The starting design was a 78-residue minibinder that lay with one of its strands along a strand of its target, a YafO family toxin of a type II toxin-antitoxin system from Gammaproteobacteria. All structures and binding effects described here were inferred by computation, and none was observed experimentally.

Target sequence: MSDKVRIFAYKPFKDSLSPDVYDALKNKFREYKEKGVQPHDFGRDTTFDFPEKLRLSGLRHIYIKDKTSKRWNLKKFAFDKTSNTALIYSSNYFDDNCYLLIGLLDNAHHAYKNNLLYLLEMSDIADSFSNKNL

Starting binder sequence: MSKFKVSKKAAKKVVKRSEKAAKKSGKKLSKITEYLEAALLANSKENVYLDPYDADIYFDPYTGEFYFYDSFGNRYRL

Predicted complex (target, then binder):
């Protein structure tokens, strides 16, 4: 795919990171979606399967390599690469080259147990963006 | 952080023109893309630093509005 990708931000997320960290993440994410080549520090990229509200919202996450990312160099497929940090984002239904960066999830291995209210709030943001007519 | 200057008069004119076109056509084209590219064109002679794909553009999920800040911290709704 050679189309340009546009990245939008949820401001509280961008403000939670230093400008350098945010810019690096944004540029890496843009390149990933534009070229389809998985960056070495991005792992599994998927939806949330449960509950139905999260699944239908279009909320997605990508695991980011962190200190818990042991043996990623031994894993053949990106889907097998998980960690305790995840980038939370959403696509847009009307323009699949537009994405919203929503947040980072700490303690991602136990997201449903420890972060359900946070994820439900993020799903509202994702639902709003995914259905926004651009 | 991306920084750019946009004339308030030029930006308002571009926003008004793009809103009118989007309302009439019903096209899938991104309204934000049209606004940013038109703002870049309108300010190219003023030596402003615009990159519509690198600009920090925010989404307010409560209002459904997109917005950005100039180098002076002024907020602009798209």
């Amino acid at each position: 795919m050679s189309d340009k990708v546009r990245i939008f931000a949820y401001k509280p997320f961008k403000d939670s990171l230093s400008p350098d960290v945010y810019d690096a993440l944004k540029n890496k994410f843009r390149e990933y979606k534009e070229k389809g080549v998985q960056p070495h520090d991005f792992g599994r990229d998927t939806t949330f399967d449960f509950p139905e509200k999260l699944r239908l919202s279009g909320l997605r996450h990508i695991y980011i390599k962190d200190k818990t990312s042991k043996r990623w160099n031994l894993k053949k497929f990106a889907f097998d690469k998980t960690s305790n940090t995840a980038l939370i984002y959403s696509s847009n239904y009307f323009d699949d080259n537009c994405y919203l960066l929503i947040g980072l999830l700490d303690n991602a291995h136990h997201a449903y147990k420890n972060n359900l209210l946070y994820l439900l709030e993020m799903s509202d943001i994702a639902d709003s963006f995914s259905n926004k007519n651009l | 952080m991306s920084k750019f200057k946009v004339s308030k008069k030029a930006a308002k004119k571009v926003v008004k023109r793009s809103e009118k076109a989007a309302k009439k056509s019903g096209k899938k084209l991104s309204k934000i893309t049209e606004y940013l590219e038109a703002a870049l064109l309108a300010n190219s002679k003023e030596n402003v630093y615009l990159d519509p794909y690198d600009a920090d553009i925010y989404f307010d999920p409560y209002t459904g509005e997109f917005y950005f800040y100039d180098s002076f911290g002024n907020r602009y709704r798209l």

The binder's Ile57 and Phe59 formed backbone hydrogen bonds with target Ala9. Beside this pairing, Ile57 and Phe66 rested on target Phe8, while Phe59 reached target Leu100 and the helix bearing Ser128 and Phe129. The binder's Asp54 and Asp56 formed salt bridges on a basic patch made of target Lys14, Lys26 and Arg30. Each design was made from the best one so far, termed the template, and compared with it. All replacements were in the binder.

The first design, with arginine in place of Lys28 and glutamate in place of Asp56, was predicted to bind less tightly than the template. Lys28 had made no steady contact, whereas Asp56 had bridged target Lys14 and Lys26. Glutamate keeps the charge but carries it farther out, which may have suited these lysines poorly. The complex could not be modelled with confidence, and the template was kept.

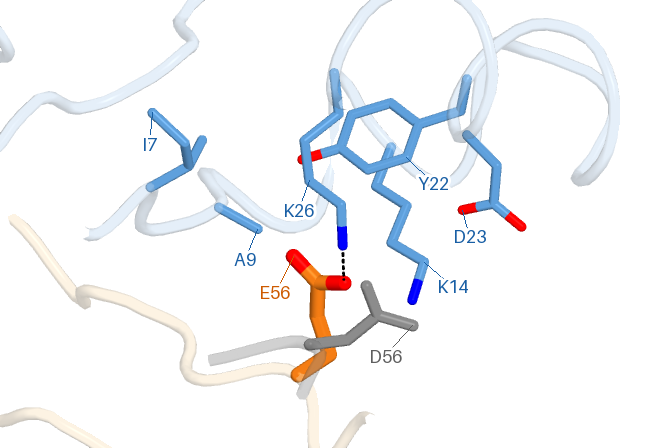
Glutamate in place of Asp56 near target Lys14, Asp23 and Lys26, with the old side chain gray, the new one orange and target residues blue. These views use one predicted model apiece and draw its polar contacts as dashes; the text counts only contacts that most of the models share.

In silico, leucine in place of both Ser30 and Ile57, with glutamate in place of both Asp54 and Asp56, lowered affinity greatly. No reliable pose emerged. Ser30 had touched target Leu134 and Ile57 target Phe8, and the aspartates had engaged the basic patch, so several contacts were at risk together.

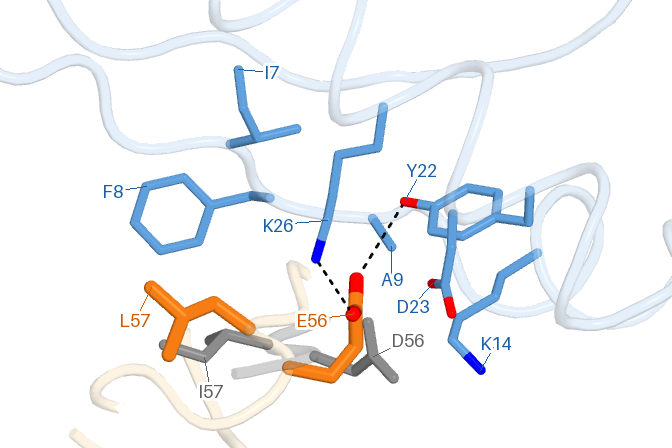
Glutamate in place of Asp56 and leucine in place of Ile57, near target Phe8, Lys14 and Lys26.

The design with phenylalanine in place of Leu29 and leucine in place of Phe59 was expected to bind far less tightly, and its position on the target was uncertain. Leu29 had no regular partner, but Phe59 had lain against target Leu100, Ser128, Phe129 and Lys132. Leucine, though hydrophobic, may have been too small to fill that space.

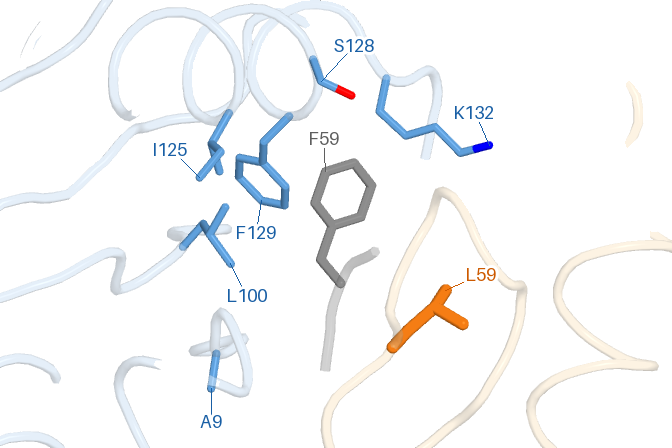
Leucine in place of Phe59, laid onto the template's pose near target Leu100, Ser128, Phe129 and Lys132.

With threonine in place of Leu36 and leucine in place of Ile57, computed affinity sank below the template's, and no dependable complex was obtained. Leucine favors strands less than the beta-branched isoleucine and might have fitted less well beside target Phe8. Alternatively, losing Leu36, which had no steady target contact, may have unsettled the binder's second helix.

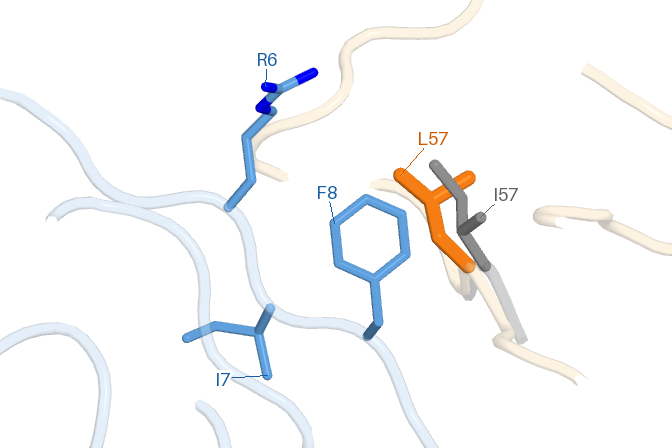
Leucine in place of Ile57, near target Arg6, Ile7 and Phe8.

Tryptophan in place of Leu36 and methionine in place of Phe66 were predicted to make binding weaker. Phe66 had nestled among target Phe8, Phe129, Lys132 and Leu134, where a flexible methionine might substitute poorly for a flat ring. The pose was unresolved, and the bulky tryptophan could also have contributed.

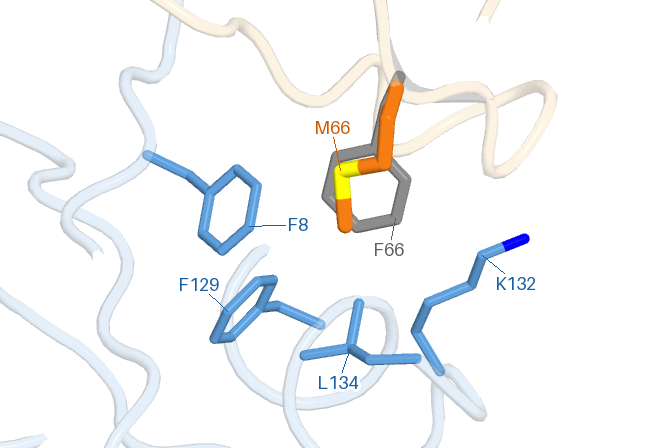
Methionine in place of Phe66, near target Phe8, Phe129, Lys132 and Leu134.

The design with phenylalanine in place of Asn47 and arginine in place of Asn74 was predicted to bind more tightly and became the template. Neither position touched the target steadily before or after, and Phe66 lost its contact with target Phe129, so the contacts did not explain the gain. In this template, the binder's Asp51 formed a salt bridge with target Arg6.

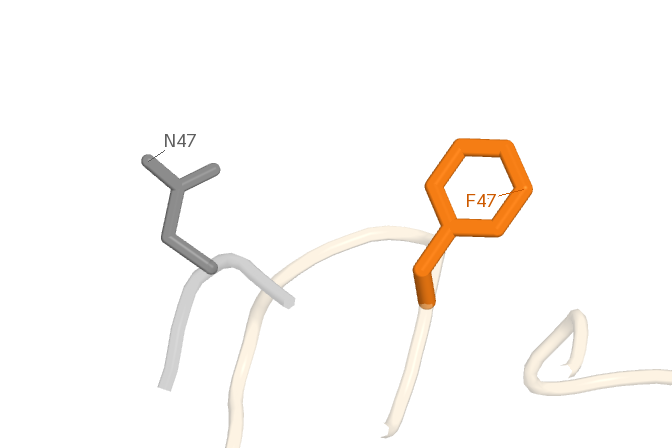
Phenylalanine in place of Asn47, with the old binder laid onto the new pose and no target residue close enough to draw.

In silico, histidine in place of both Tyr58 and Phe66 reduced affinity sharply, leaving no trustworthy pose. Tyr58 had lain along target Ala9, Lys11 and Lys14 and hydrogen-bonded to the last, while Phe66 had covered target Phe8 and Leu134. The smaller, more polar rings probably offered these surfaces less to pack against.

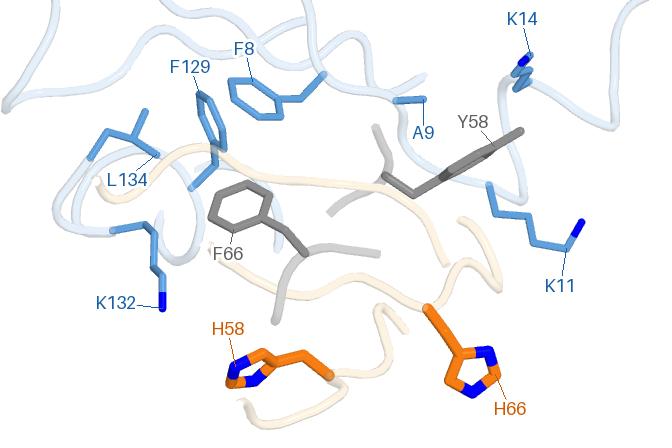
Histidine in place of Tyr58 and Phe66, laid onto the template's pose near target Phe8, Lys11, Lys14 and Leu134.

The design with glutamine in place of Asp51 and phenylalanine in place of Ile57 was expected to bind less tightly. Phe57 preserved both the packing on target Phe8 and the backbone pairing with Ala9, but neutral Gln51 lost the salt bridge to target Arg6, a plausible cause. Nearby, the binder's Pro52 left target Phe8, and new contacts with target Arg6, Lys26 and Arg30 apparently did not compensate.

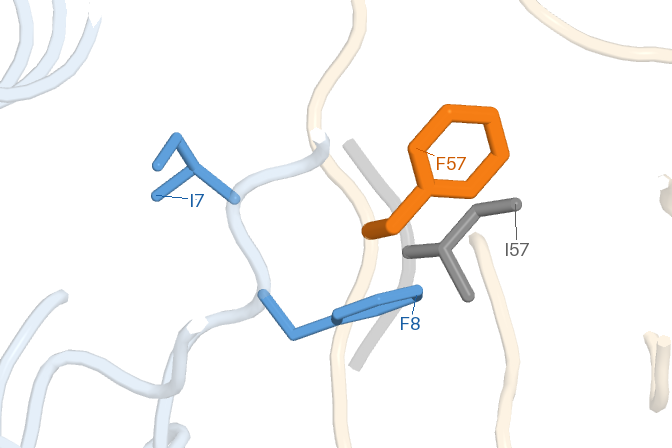
Phenylalanine in place of Ile57, beside target Ile7 and Phe8.

With serine in place of Asp51 and isoleucine in place of Phe66, modelled affinity fell far below the template's. The binder could not be placed reliably. The design had given up both the charge facing target Arg6 and the ring against target Phe8, and either loss could have mattered.

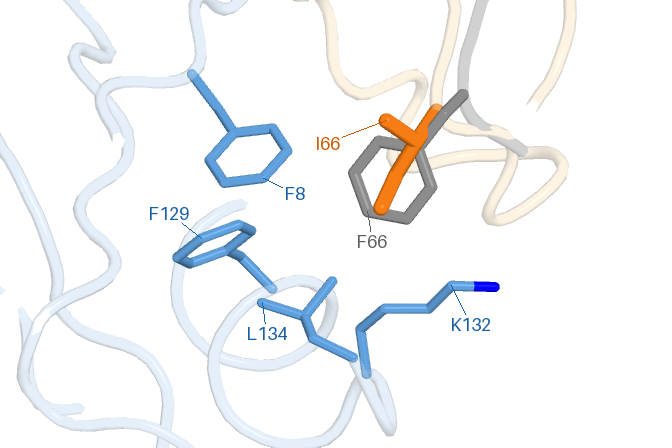
Isoleucine in place of Phe66, near target Phe8, Phe129, Lys132 and Leu134.

Phenylalanine in place of Ala10, glutamate in place of Lys12, valine in place of Ile32 and aspartate in place of Ser44 were together predicted to make binding stronger, and all were carried forward. None of these positions had a steady target contact in either design. The binder's Asp56 no longer lay close to the like charge of target Asp23, although its Lys3 now approached target Arg6. A more negative binder may have suited the basic target face, but no replacement could be credited individually.

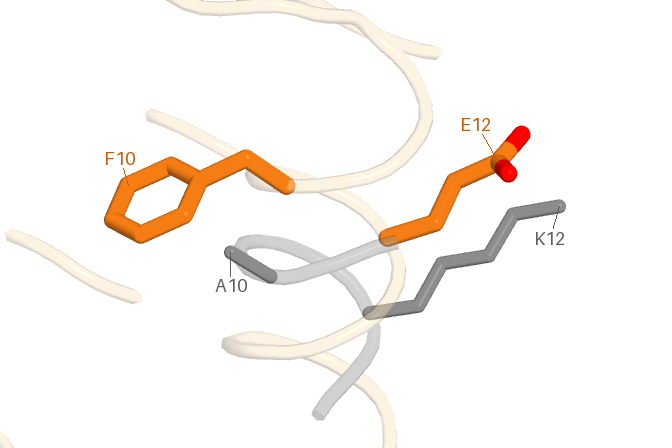
Phenylalanine in place of Ala10 and glutamate in place of Lys12, with no target residue close enough to draw.

The design with arginine in place of Lys3, tyrosine in place of Asp56, lysine in place of Tyr62 and phenylalanine in place of Tyr67 was predicted to bind far less tightly, with no settled pose. Tyr62 and Tyr67 had only grazed the target, and arginine kept the positive charge at position 3. The clearest chemical loss was the carboxylate between target Lys14 and Lys26.

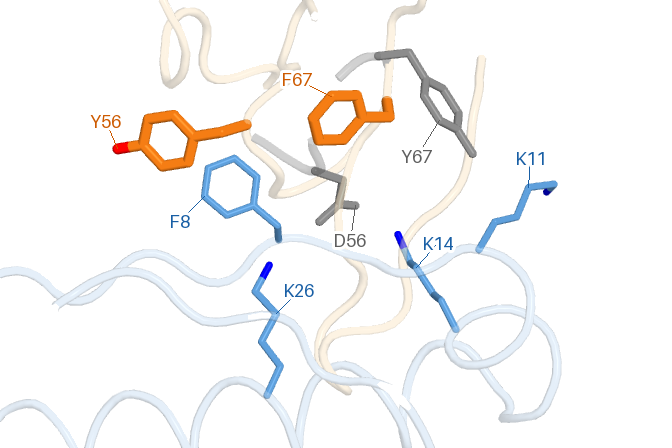
Tyrosine in place of Asp56 and phenylalanine in place of Tyr67, laid onto the template's pose near target Lys11, Lys14 and Lys26.

In silico, glutamate in place of Asp51 and histidine in place of Tyr67 lowered affinity substantially, and the complex was poorly defined. Tyr67 had merely brushed target Lys11, while Asp51 had paired with target Arg6. That salt bridge may have depended on length as well as charge, although an effect of the histidine could not be excluded.

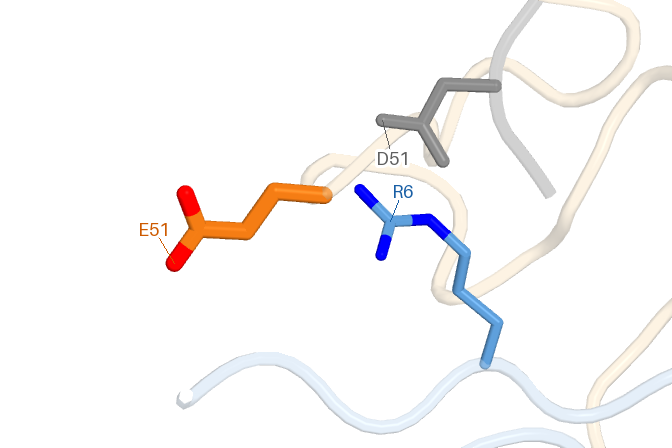
Glutamate in place of Asp51, laid onto the template's pose beside target Arg6.

The design with asparagine in place of Asp51 and glutamate in place of Tyr58 was expected to bind much less tightly. Asn51, similar in size but uncharged, lost hold of target Arg6. Glu58 still lay on target Ala9 and Lys11 and exchanged the tyrosine's packing and hydrogen bond with Lys14 for a salt bridge. This new ion pair seemingly could not offset the loss of the ring and the Arg6 bridge.

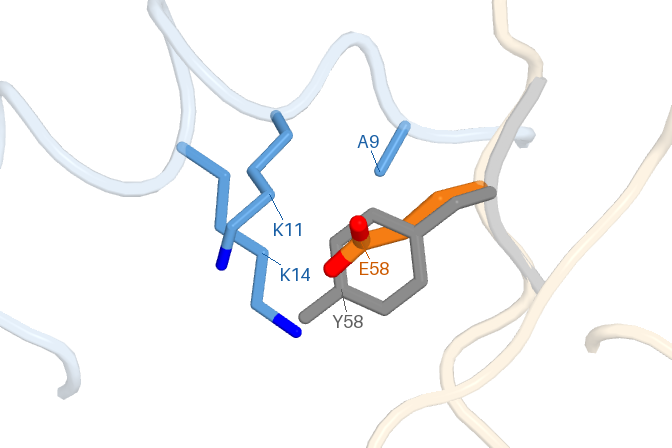
Glutamate in place of Tyr58, near target Ala9, Lys11 and Lys14.

With valine in place of Tyr53 and glutamine in place of Pro61, computed affinity dropped well below the template's. Tyr53 had spanned target Lys4, Val5, Arg6 and Arg30 and hydrogen-bonded to Glu34, whereas the shorter valine reached only Lys4 and Arg6. Gln61 kept the contacts with target Ile125 and Ser128 but lost Tyr10. The reduced coverage probably outweighed a renewed contact between Phe66 and target Phe129.

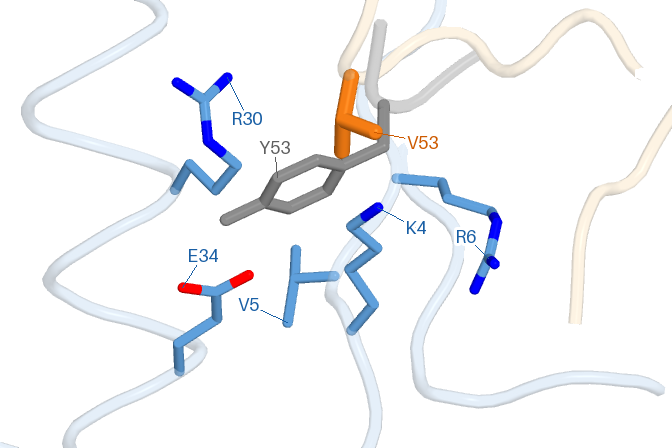
Valine in place of Tyr53, near target Lys4, Val5, Arg6, Arg30 and Glu34.

Tyrosine in place of Asp56 and alanine in place of Tyr62 were predicted to make binding far weaker, and gave no credible pose. Since Tyr62 had only skimmed target Tyr10 and Ile125, suspicion again fell on removing the charge that faced target Lys14 and Lys26.

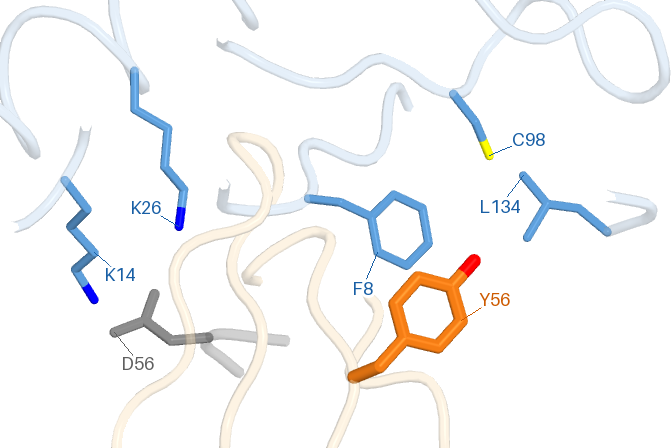
Tyrosine in place of Asp56, laid onto the template's pose near target Phe8, Lys14 and Lys26.

The design with asparagine in place of Ser2, glutamate in place of Tyr53, methionine in place of Ile57 and tryptophan in place of Phe66 was predicted to bind much less tightly. Glu53 gained salt bridges to target Lys26 and Arg30 but lost Lys4, Val5 and Glu34. Met57 hardly reached target Phe8 and no longer paired with Ala9, Trp66 lost target Lys132, and Asn2 lacked the serine's hydrogen bond to target Asp95. The new salt bridges, and new contacts from the binder's Met1, apparently could not make up for the disrupted strand pairing and packing.

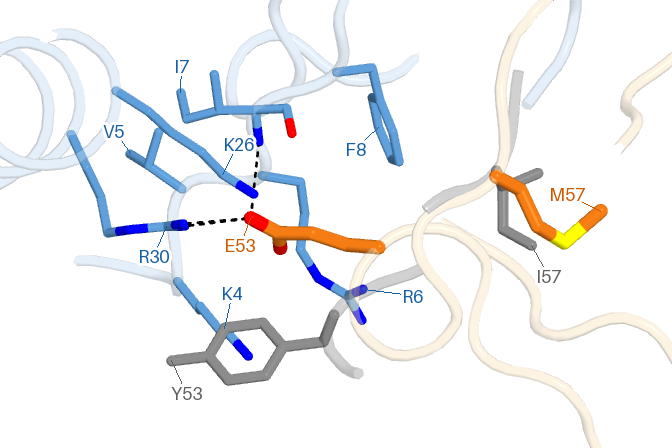
Glutamate in place of Tyr53 and methionine in place of Ile57, with the old binder laid onto the new pose near target Arg6, Phe8, Lys26 and Arg30.

In silico, glutamate in place of Ser18 and aspartate in place of Thr63 raised affinity, and this design became the template. Neither position contacted the target steadily, before or after. Phe66 regained target Phe129, while Asp56 again lay near target Asp23. The added negative charge may have helped at a distance, but the contacts offered no direct explanation.

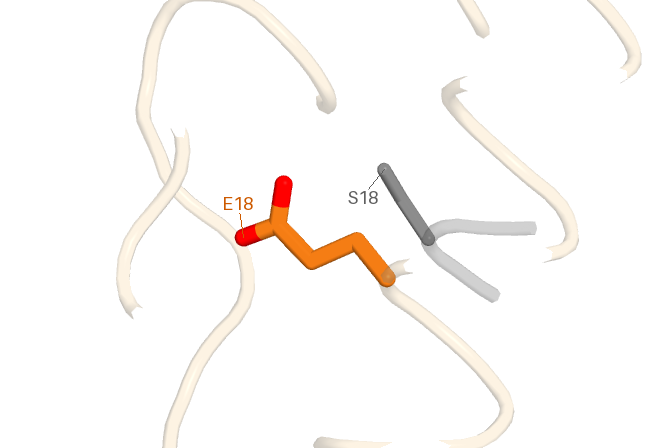
Glutamate in place of Ser18, with no target residue close enough to draw.

The design with leucine in place of Asp56 and glutamine in place of Glu65 was expected to bind far less tightly, and its pose was indeterminate. Leucine could not form the salt bridges to target Lys14 and Lys26, and glutamine removed a further charge that had lightly touched target Lys132. The template was retained.

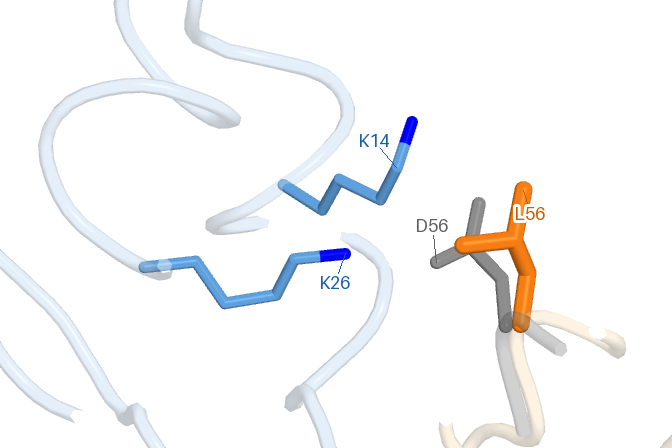
Leucine in place of Asp56, near target Lys14 and Lys26.

The best design overall therefore carried Phe10, Glu12, Glu18, Val32, Asp44, Phe47, Asp63 and Arg74. It was predicted to bind far more tightly than the starting design, with a confidently modelled interface, although none of these residues made a steady target contact.

Final binder sequence: MSKFKVSKKFAEKVVKREEKAAKKSGKKLSKVTEYLEAALLANDKEFVYLDPYDADIYFDPYDGEFYFYDSFGRRYRL

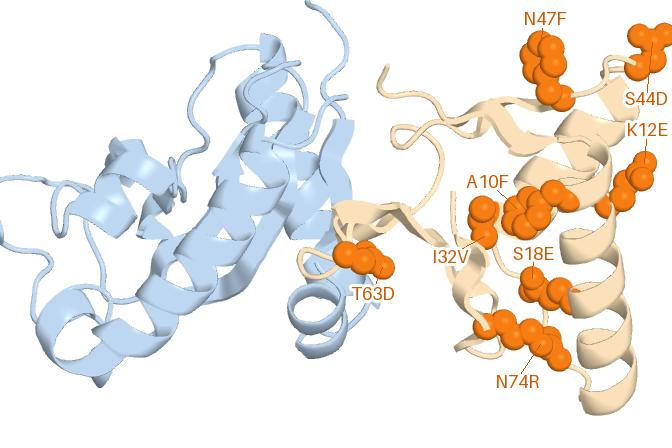
The whole final complex, with the target pale blue, the binder pale orange and side chains that differ from the start shown as orange spheres.

Because replacements always came in groups, the preference at each position remained an inference. The predictions favored a binder strand paired with target Ala9, with isoleucine at position 57 against target Phe8 and phenylalanines at 59 and 66 covering the surface formed by target Phe8, Leu100, Phe129 and Leu134. Around this core they favored tyrosine at 53 reaching target Glu34, tyrosine at 58 along target Lys11 and Lys14, and proline at 61 against target Tyr10 and Ile125. They also favored short acidic side chains, with Asp51 facing target Arg6 and Asp56 between target Lys14 and Lys26. The changes to avoid, on these predictions, were lengthening or neutralizing those aspartates, shrinking the interface rings, and trading them for new salt bridges. The predicted gains all came from designs that kept these residues and changed positions outside the direct interface, most often by adding negative charge.